Q: Which surface of the target does this binder cover? The target is a DUF1987 domain-containing protein from a Bacteroidota bacterium, and the design is an 82-residue minibinder.

Target: MDVLKIEPTRHKAGVLLDPDNHYIEFTGFSLPEDAMAFFLPIINWLYEYSNHCKEYIAQGVHLKVNFKLSYYNSASYRAFLEMFHIFAKMQREGLKVTINWYYEAMDSSMQEGGKDLSDIAKIDINLIEIPEKHP

Starting design: MKTSRRVRLDLSANHGIFYLFKKNKAGKTIPLFAYVSDEDGDGEYDISFYALDDGEVSPVDVDDISEAIFQAVIAAAKERYQ

Here is the predicted structure of the unmutated complex.
Amino acid sequence: MDVLKIEPTRHKAGVLLDPDNHYIEFTGFSLPEDAMAFFLPIINWLYEYSNHCKEYIAQGVHLKVNFKLSYYNSASYRAFLEMFHIFAKMQREGLKVTINWYYEAMDSSMQEGGKDLSDIAKIDINLIEIPEKHP
Amino acid sequence: MKTSRRVRLDLSANHGIFYLFKKNKAGKTIPLFAYVSDEDGDGEYDISFYALDDGEVSPVDVDDISEAIFQAVIAAAKERYQ
């Protein structure tokens, strides 16, 4: 599988999907104008990754996923939920999966969003508080 | 082009994305995504479809989607959210 990398803009999240290092990262602000055009290639990449799940389990792979978002809209949330379902399925199959969800201090909406995704998809996450970057 | 088909469902979520396959015009198997949504929360869901072909995402006319595919999407949504 190829690396998928999207540089962040004011409206599109930064994305790193690294198959050989088993590392996934989302950064910045996620409010793409065409959410399906932005997210479906990412979701497709995750489905392709998940097709190797039995091989990764046999190799002792640990998938690490970092959500380092400052903001996301409802369309992005729906895409993240589908990704969480994929992560949860791989974990139920036996893959070691760690999901870190970063939120700034006092950003209760970001914190609640991560908790909601975790509850709906039935996969535990690490909620990680970081210092507020803007006074 | 008809972009969605409406169906009444009793789900615990207002949306879902589901993964399938189709053949493109060249006969290549490509990803097909079903997007199921109830924006008003009234139990009337719109089901729409998007194809991903060579990195390009495009909507699919729902009149080109077989009834078997619609029923598979409905069954998948019920399995996940009922």

A: It covers a helical face, where the target's nonpolar Met36, Leu40 and Ile43 lie near polar Asn44 and charged Arg78 and Glu82. The binder meets it mainly with a beta sheet. All structures and binding effects here, however believable, are computed rather than measured. Mutations are always in the binder, and the residues they contact are the target's.

Q: The first mutant changes isoleucine 17 to tyrosine, phenylalanine 33 to serine and arginine 80 to glutamine. In the sheet, the isoleucine touches Glu82 and the phenylalanine covers Leu40, Ile43, Asn44 and Tyr47; the helical arginine pairs with Glu82 and touches His85. Which way does affinity move?

A: Sharply downward, by prediction. The binder shifts, with the tyrosine meeting Met36, Ala75 and Arg78, the serine meeting Met36 and Leu40, and the glutamine holding nothing steadily. Losing a broad ring and a salt bridge probably outweighs those contacts.

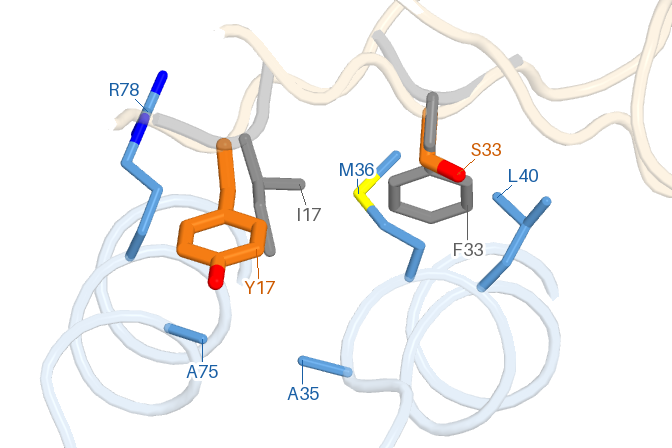
Isoleucine 17 to tyrosine and phenylalanine 33 to serine, with the old binder laid onto the new pose, old side chains gray, new ones orange, and target Met36, Leu40 and Arg78 blue. These views use one predicted model apiece and draw its polar contacts as dashes; the description keeps to bonds found in a majority of the models.

Q: How does a mutant with tyrosine 35 to aspartate, glutamate 39 to tyrosine and tyrosine 50 to glutamine compare? Originally, position 35 hydrogen-bonds to Arg78, loop position 39 forms a salt bridge with it, and 50 rests on Met36 and Leu40.

A: It probably does far worse than the start. No reliable pose emerges, perhaps because Arg78 loses partners while the nonpolar patch loses cover.

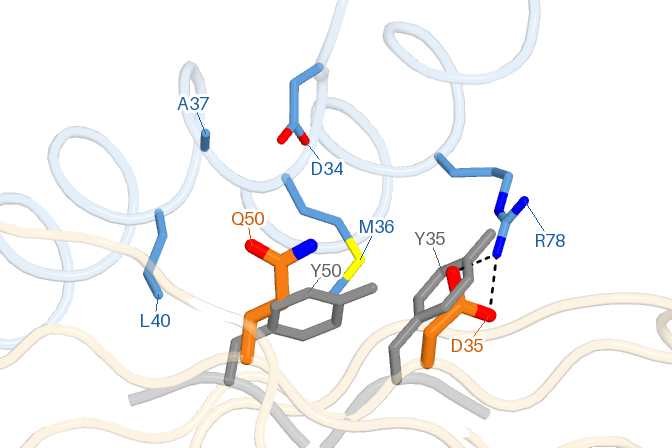
Tyrosine 50 to glutamine and tyrosine 35 to aspartate, near target Met36, Leu40 and Arg78.

Q: True or false: tyrosine 35 to phenylalanine, glutamate 39 to asparagine and valine 57 to isoleucine favor binding. The tyrosine and glutamate hold Arg78; the valine lies against Ala37, Leu40 and Pro41.

A: False; they are predicted to disfavor it strongly, leaving the pose uncertain. Modest as they look, they remove a hydroxyl and a charge that probably secure Arg78.

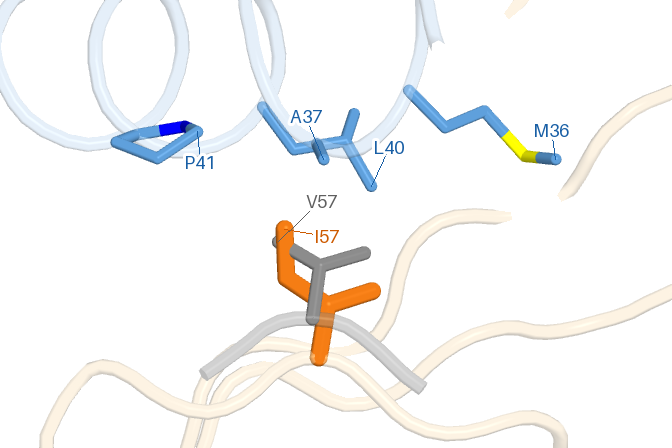
Valine 57 to isoleucine, beside target Ala37, Leu40 and Pro41.

Q: Can a mutant with isoleucine 17 to valine, tyrosine 19 to asparagine and glutamate 39 to aspartate out-bind the start? The isoleucine touches Glu82, the tyrosine hydrogen-bonds to Asn44 and leans on Tyr47, and the glutamate pairs with Arg78.

A: No, it is expected to fall far short. Its placement is unresolved; the shorter side chains may fail to reach their partners.

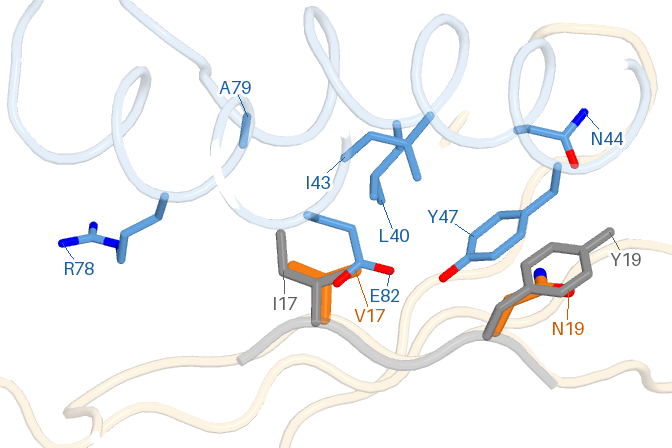
Isoleucine 17 to valine and tyrosine 19 to asparagine, near target Asn44, Tyr47 and Glu82.

Q: Where does affinity go with isoleucine 17 to phenylalanine, glutamate 39 to aspartate and aspartate 63 to glutamate? Position 17 touches Glu82, 39 pairs with Arg78, and 63 has no steady partner.

A: Likely in neither direction, so the start remains the working design. The ring reaches Met36, Leu40, Ile43, Arg78, Ala79 and Glu82, and the aspartate keeps the salt bridge, while binder Tyr81 stops resting on target His85. The contacts alone don't explain the tie.

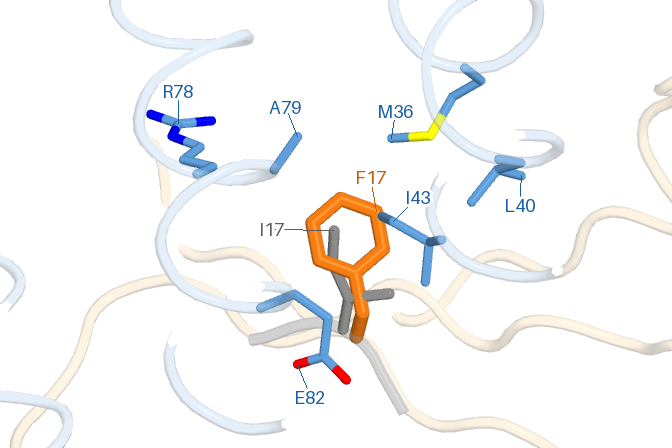
Isoleucine 17 to phenylalanine, among target Met36, Leu40, Arg78 and Glu82.

Q: How do phenylalanine 33 to serine, arginine 80 to lysine and tyrosine 81 to leucine fare? The phenylalanine covers the Leu40 and Ile43 patch, the arginine pairs with Glu82, and the tyrosine hydrogen-bonds to His85.

A: They probably underperform badly, and no dependable pose appears. Serine seems too small and polar for that patch, and leucine's side chain cannot hydrogen-bond.

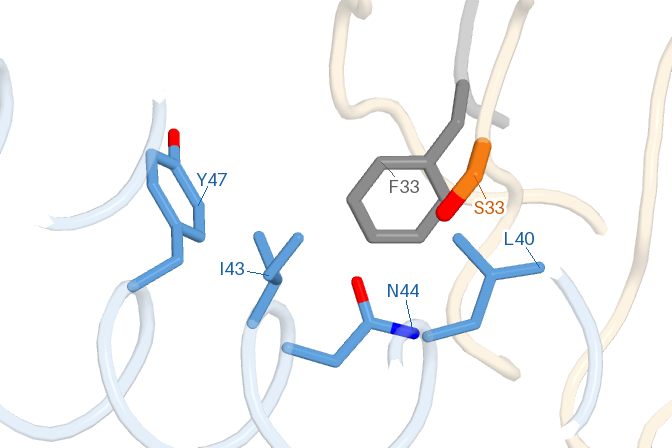
Phenylalanine 33 to serine, facing target Leu40, Ile43, Asn44 and Tyr47.

Q: True or false: binding benefits from histidine 15 to isoleucine, glutamate 39 to tyrosine and leucine 52 to aspartate. The histidine touches Arg78 and Leu81, the glutamate pairs with Arg78, and the leucine meets Pro41 and Asn44.

A: False; predicted binding suffers greatly, with no settled pose. A broken salt bridge and a charge placed against Pro41 are plausible causes.

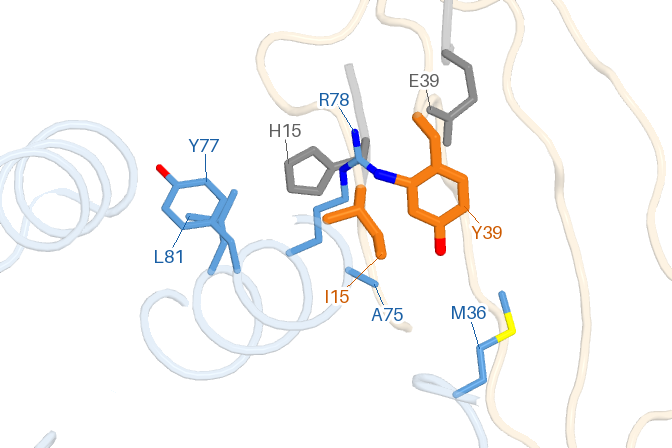
Histidine 15 to isoleucine and glutamate 39 to tyrosine, around target Arg78 and Leu81.

Q: Can proline 31 to leucine, phenylalanine 33 to arginine and arginine 80 to asparagine beat the working design? The proline touches Asn44, the phenylalanine covers the Leu40 patch, and the arginine pairs with Glu82.

A: No, the mutant is computed to fall far behind and cannot be placed reliably. Burying arginine against nonpolar residues is probably costly, as may be losing the Glu82 pairing.

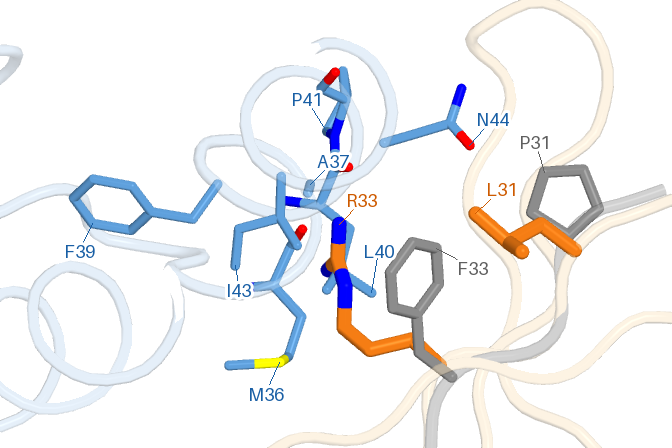
Phenylalanine 33 to arginine and proline 31 to leucine, laid onto the earlier pose near target Leu40, Ile43 and Asn44.

Q: Which way do isoleucine 17 to valine, phenylalanine 33 to tyrosine and tyrosine 35 to lysine shift affinity? The old residues meet Glu82, the Leu40 patch and Arg78, respectively.

A: Downward; it likely drops steeply, and the pose is doubtful. Lysine may repel Arg78, and the added hydroxyl may lack a partner.

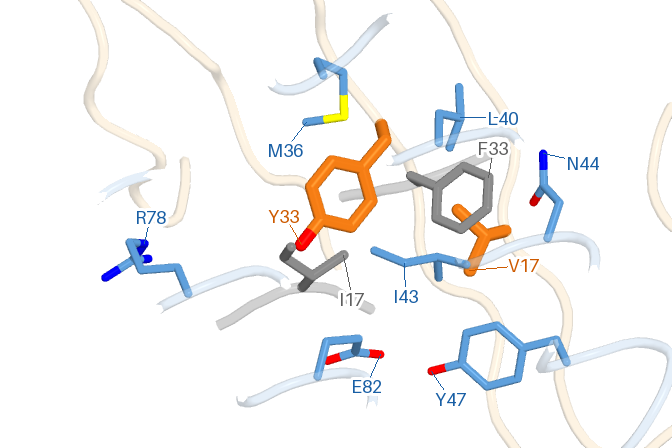
Phenylalanine 33 to tyrosine and isoleucine 17 to valine, near target Leu40, Ile43 and Glu82.

Q: How do you rate isoleucine 17 to glutamine, proline 31 to aspartate and leucine 52 to methionine? The isoleucine touches Glu82, the proline Asn44, and the leucine Pro41 and Asn44.

A: Probably far below the working design. No convincing complex forms, possibly because polar groups on the sheet must shed water for little return.

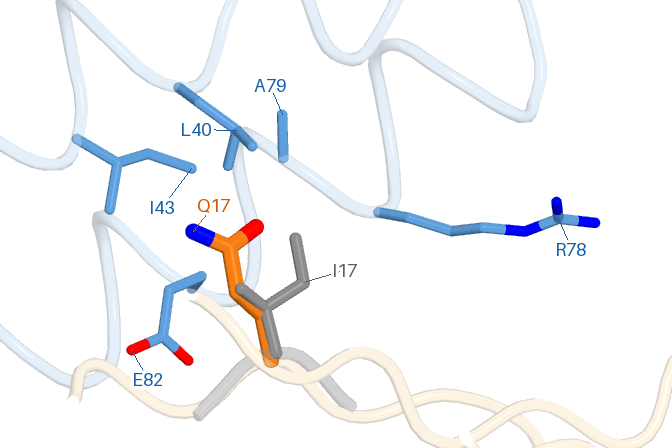
Isoleucine 17 to glutamine, laid onto the earlier pose near target Leu40, Arg78 and Glu82.

Q: True or false: tyrosine 19 to aspartate, valine 57 to leucine and tyrosine 81 to alanine help binding. Position 19 meets Asn44 and Tyr47, 57 meets Ala37, Leu40 and Pro41, and 81 meets His85.

A: False; modelled binding is much poorer, and the pose is undetermined. Removing both tyrosines probably sacrifices hydrogen bonds and packing together.

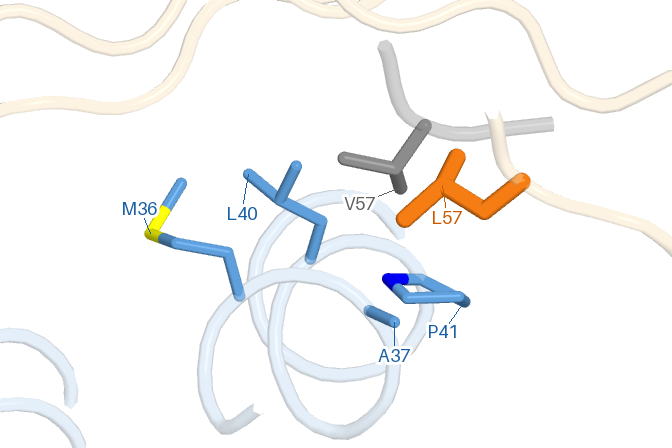
Valine 57 to leucine, beside target Ala37, Leu40 and Pro41.

Q: Can a mutant with alanine 13 to tyrosine, isoleucine 17 to phenylalanine and tyrosine 19 to arginine out-bind the working design? The alanine, in a loop, has no steady contact; the isoleucine touches Glu82, and the tyrosine Asn44 and Tyr47.

A: Yes, it is predicted to, and it becomes the working design. The new tyrosine reaches Leu81 and Ile120, the phenylalanine spans Met36, Leu40, Arg78, Ala79 and Glu82, and the arginine keeps the Asn44 hydrogen bond and Tyr47 contact. Wider nonpolar coverage may explain the gain, though no mutation is isolated, and the earlier mutant with this phenylalanine only ties.

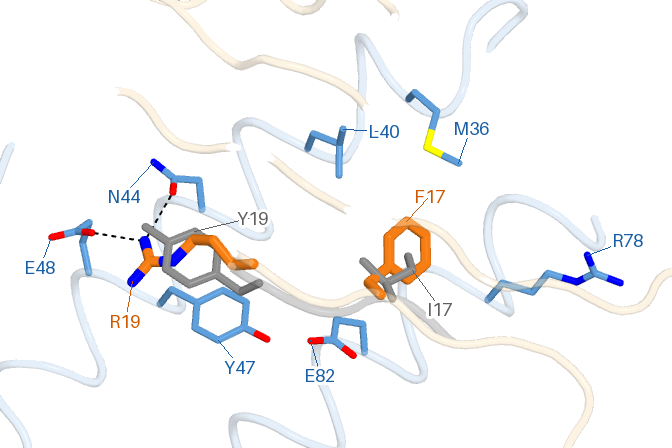
Isoleucine 17 to phenylalanine and tyrosine 19 to arginine, near target Leu40, Asn44, Tyr47 and Glu82.

Q: From there, where does affinity go with tyrosine 13 to methionine, histidine 15 to glutamine and arginine 19 to methionine? The tyrosine touches Leu81 and Ile120, the histidine Arg78, and the arginine Asn44 and Tyr47.

A: Likely far downward. The glutamine hydrogen-bonds to Arg78's backbone, but position 13 lets go and 19 keeps only Tyr47. Those losses probably dominate.

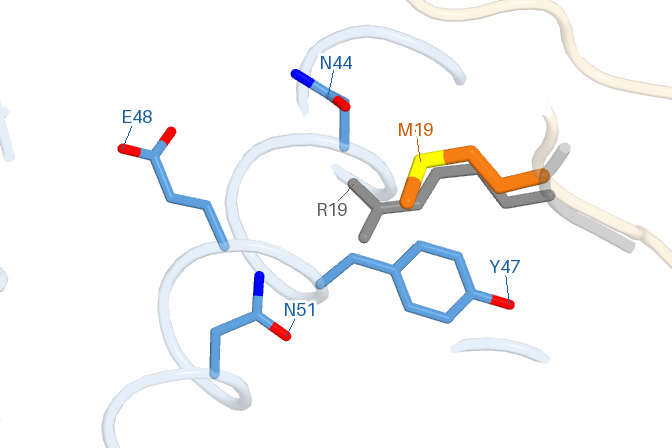
Arginine 19 to methionine, near target Asn44, Tyr47 and Glu48.

Q: How do histidine 15 to phenylalanine, glycine 41 to glutamate and aspartate 64 to glutamate compare? The histidine touches Arg78 from the sheet; the others sit in loops without steady partners.

A: This mutant probably outperforms the working design, and all three mutations carry forward. The phenylalanine lies against Tyr77, Arg78 and Leu81, which plausibly suit a nonpolar ring. Neither glutamate gains a contact, though their contribution cannot be excluded.

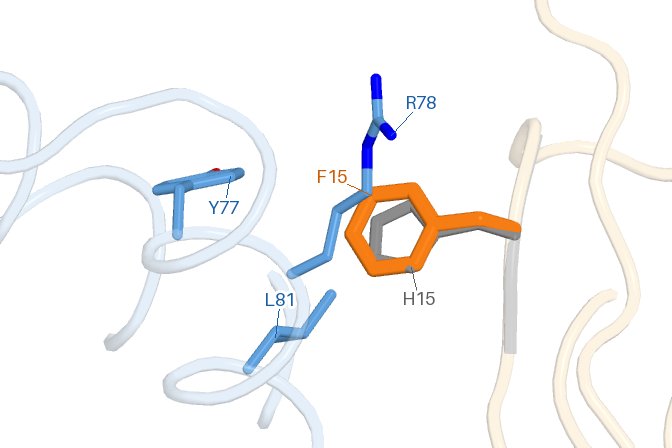
Histidine 15 to phenylalanine, beside target Tyr77, Arg78 and Leu81.

Q: True or false: phenylalanine 15 to tyrosine, arginine 19 to tyrosine and tyrosine 35 to tryptophan favor binding. Position 15 touches Tyr77, Arg78 and Leu81; 19 now pairs with Glu48 besides meeting Asn44 and Tyr47; 35 touches Met36 and hydrogen-bonds to Arg78.

A: False; a large loss is predicted. Position 15 keeps only Arg78, 19 loses its salt bridge, and 35 still packs but loses its hydrogen bond. Aromatic bulk apparently cannot replace those specific matches.

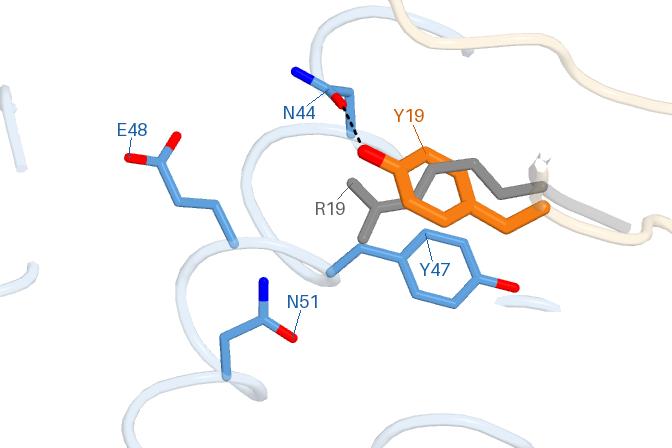
Arginine 19 to tyrosine, near target Asn44, Tyr47 and Glu48.

Q: Can tyrosine 13 to alanine, phenylalanine 15 to histidine and aspartate 38 to glycine beat the working design? The tyrosine hydrogen-bonds to Tyr77 and touches Leu81 and Ile120, the phenylalanine meets Tyr77, Arg78 and Leu81, and the aspartate has no steady partner.

A: No, they are expected to fall short. The alanine and glycine hold nothing, the histidine keeps only Arg78, and the binder's helix loses contacts with His85. This suggests the rings help, without separating their effects.

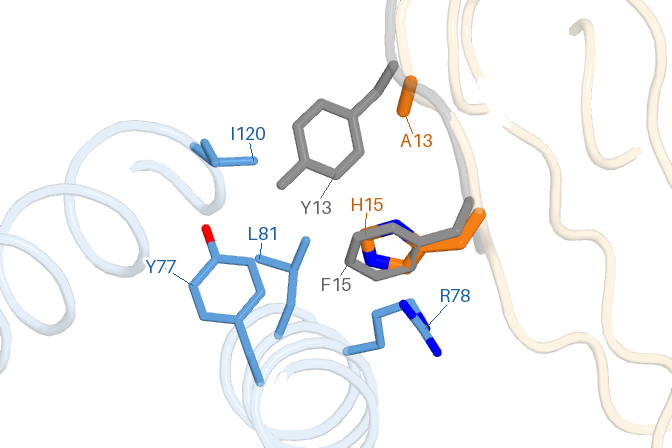
Phenylalanine 15 to histidine and tyrosine 13 to alanine, near target Tyr77, Leu81 and Ile120.

Q: Which way do threonine 3 to lysine, isoleucine 30 to valine and glutamate 41 to aspartate move affinity? None of the old residues steadily touches the target.

A: Neither way; it is likely about unchanged, and the working design stays. The replacements also make no lasting contact, which probably explains the tie.

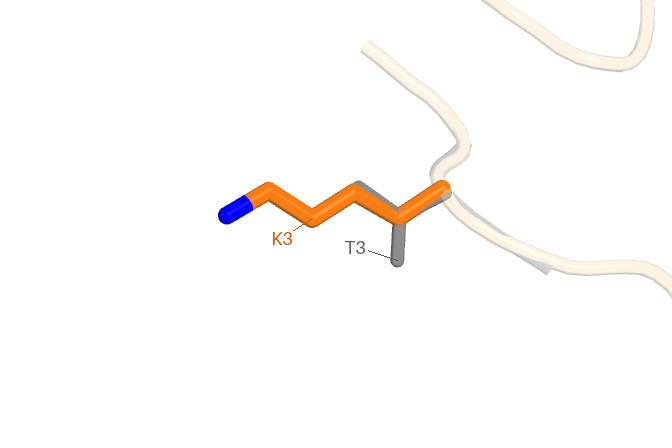
Threonine 3 to lysine, with no target residue close enough to draw.

Q: How do phenylalanine 15 to leucine, glutamate 39 to asparagine and glycine 55 to glutamine fare? The phenylalanine meets Tyr77, Arg78 and Leu81, the glutamate pairs with Arg78, and the glycine grazes Pro41.

A: They probably underperform the working design. Leucine retains only Arg78, asparagine scarcely reaches it, and glutamine only brushes Pro41. Reduced packing and the missing salt bridge are the likely costs.

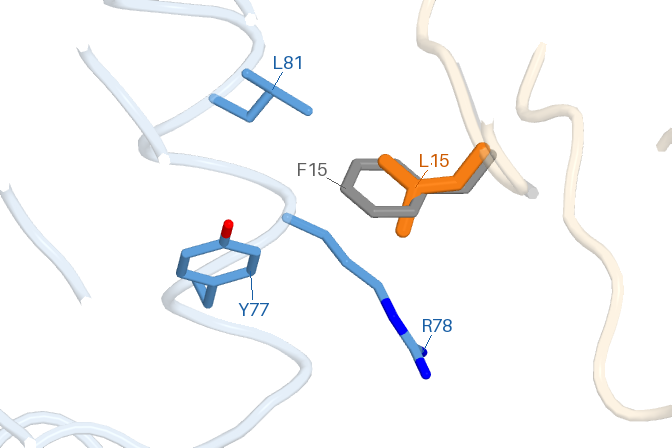
Phenylalanine 15 to leucine, beside target Tyr77, Arg78 and Leu81.

Q: True or false: phenylalanine 15 to arginine, phenylalanine 17 to histidine and arginine 80 to lysine help binding. Position 15 covers Tyr77, Arg78 and Leu81, 17 spans the surface from Met36 to Glu82, and 80 meets Glu82 and His85.

A: False; predicted binding is far weaker, with no trustworthy pose. The new arginine may repel Arg78, and histidine may be too polar for the Leu40 patch.

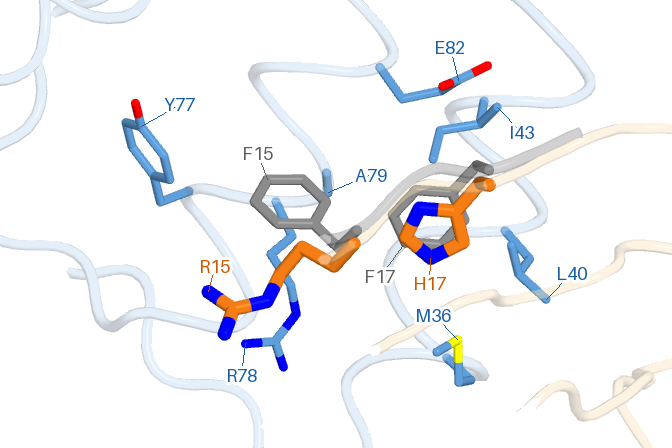
Phenylalanine 17 to histidine and phenylalanine 15 to arginine, near target Leu40, Tyr77, Arg78 and Glu82.

Q: Which design comes out best overall?

A: The one carrying binder Tyr13, Phe15, Phe17, Arg19, Glu41 and Glu64. It is predicted to bind far better than the start, with a confidently modelled interface.

Its sequence is: MKTSRRVRLDLSYNFGFFRLFKKNKAGKTIPLFAYVSDEDEDGEYDISFYALDDGEVSPVDVDEISEAIFQAVIAAAKERYQ

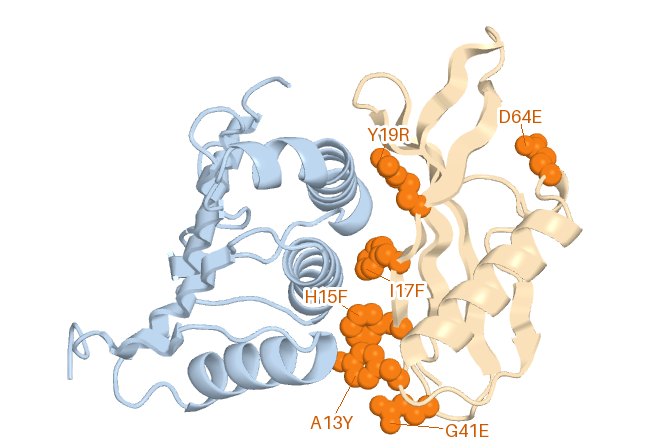
The whole final complex, with the target pale blue, the binder pale orange, and side chains that differ from the start as orange spheres.

Q: What does this target want from a binder?

A: The predictions favor an aromatic, largely nonpolar sheet. Binder Phe17, Phe33 and Tyr50 cover the patch around target Leu40, flanked by binder Pro31, Leu52 and Val57. Binder Tyr13 and Phe15 extend that cover to target Tyr77, Leu81 and Ile120.

They also favor matched polar partners: binder Tyr35 and an acid at position 39 for target Arg78, binder Arg19 for target Asn44 and Glu48, and binder Arg80 and Tyr81 for target Glu82 and His85.

Because the mutations come in groups, each preference is an inference. Taken together, the predictions argue against small or charged residues at 33, shrinking 13 or 17, replacing the phenylalanine at 15, and taking away the hydroxyl and negative charge that meet target Arg78.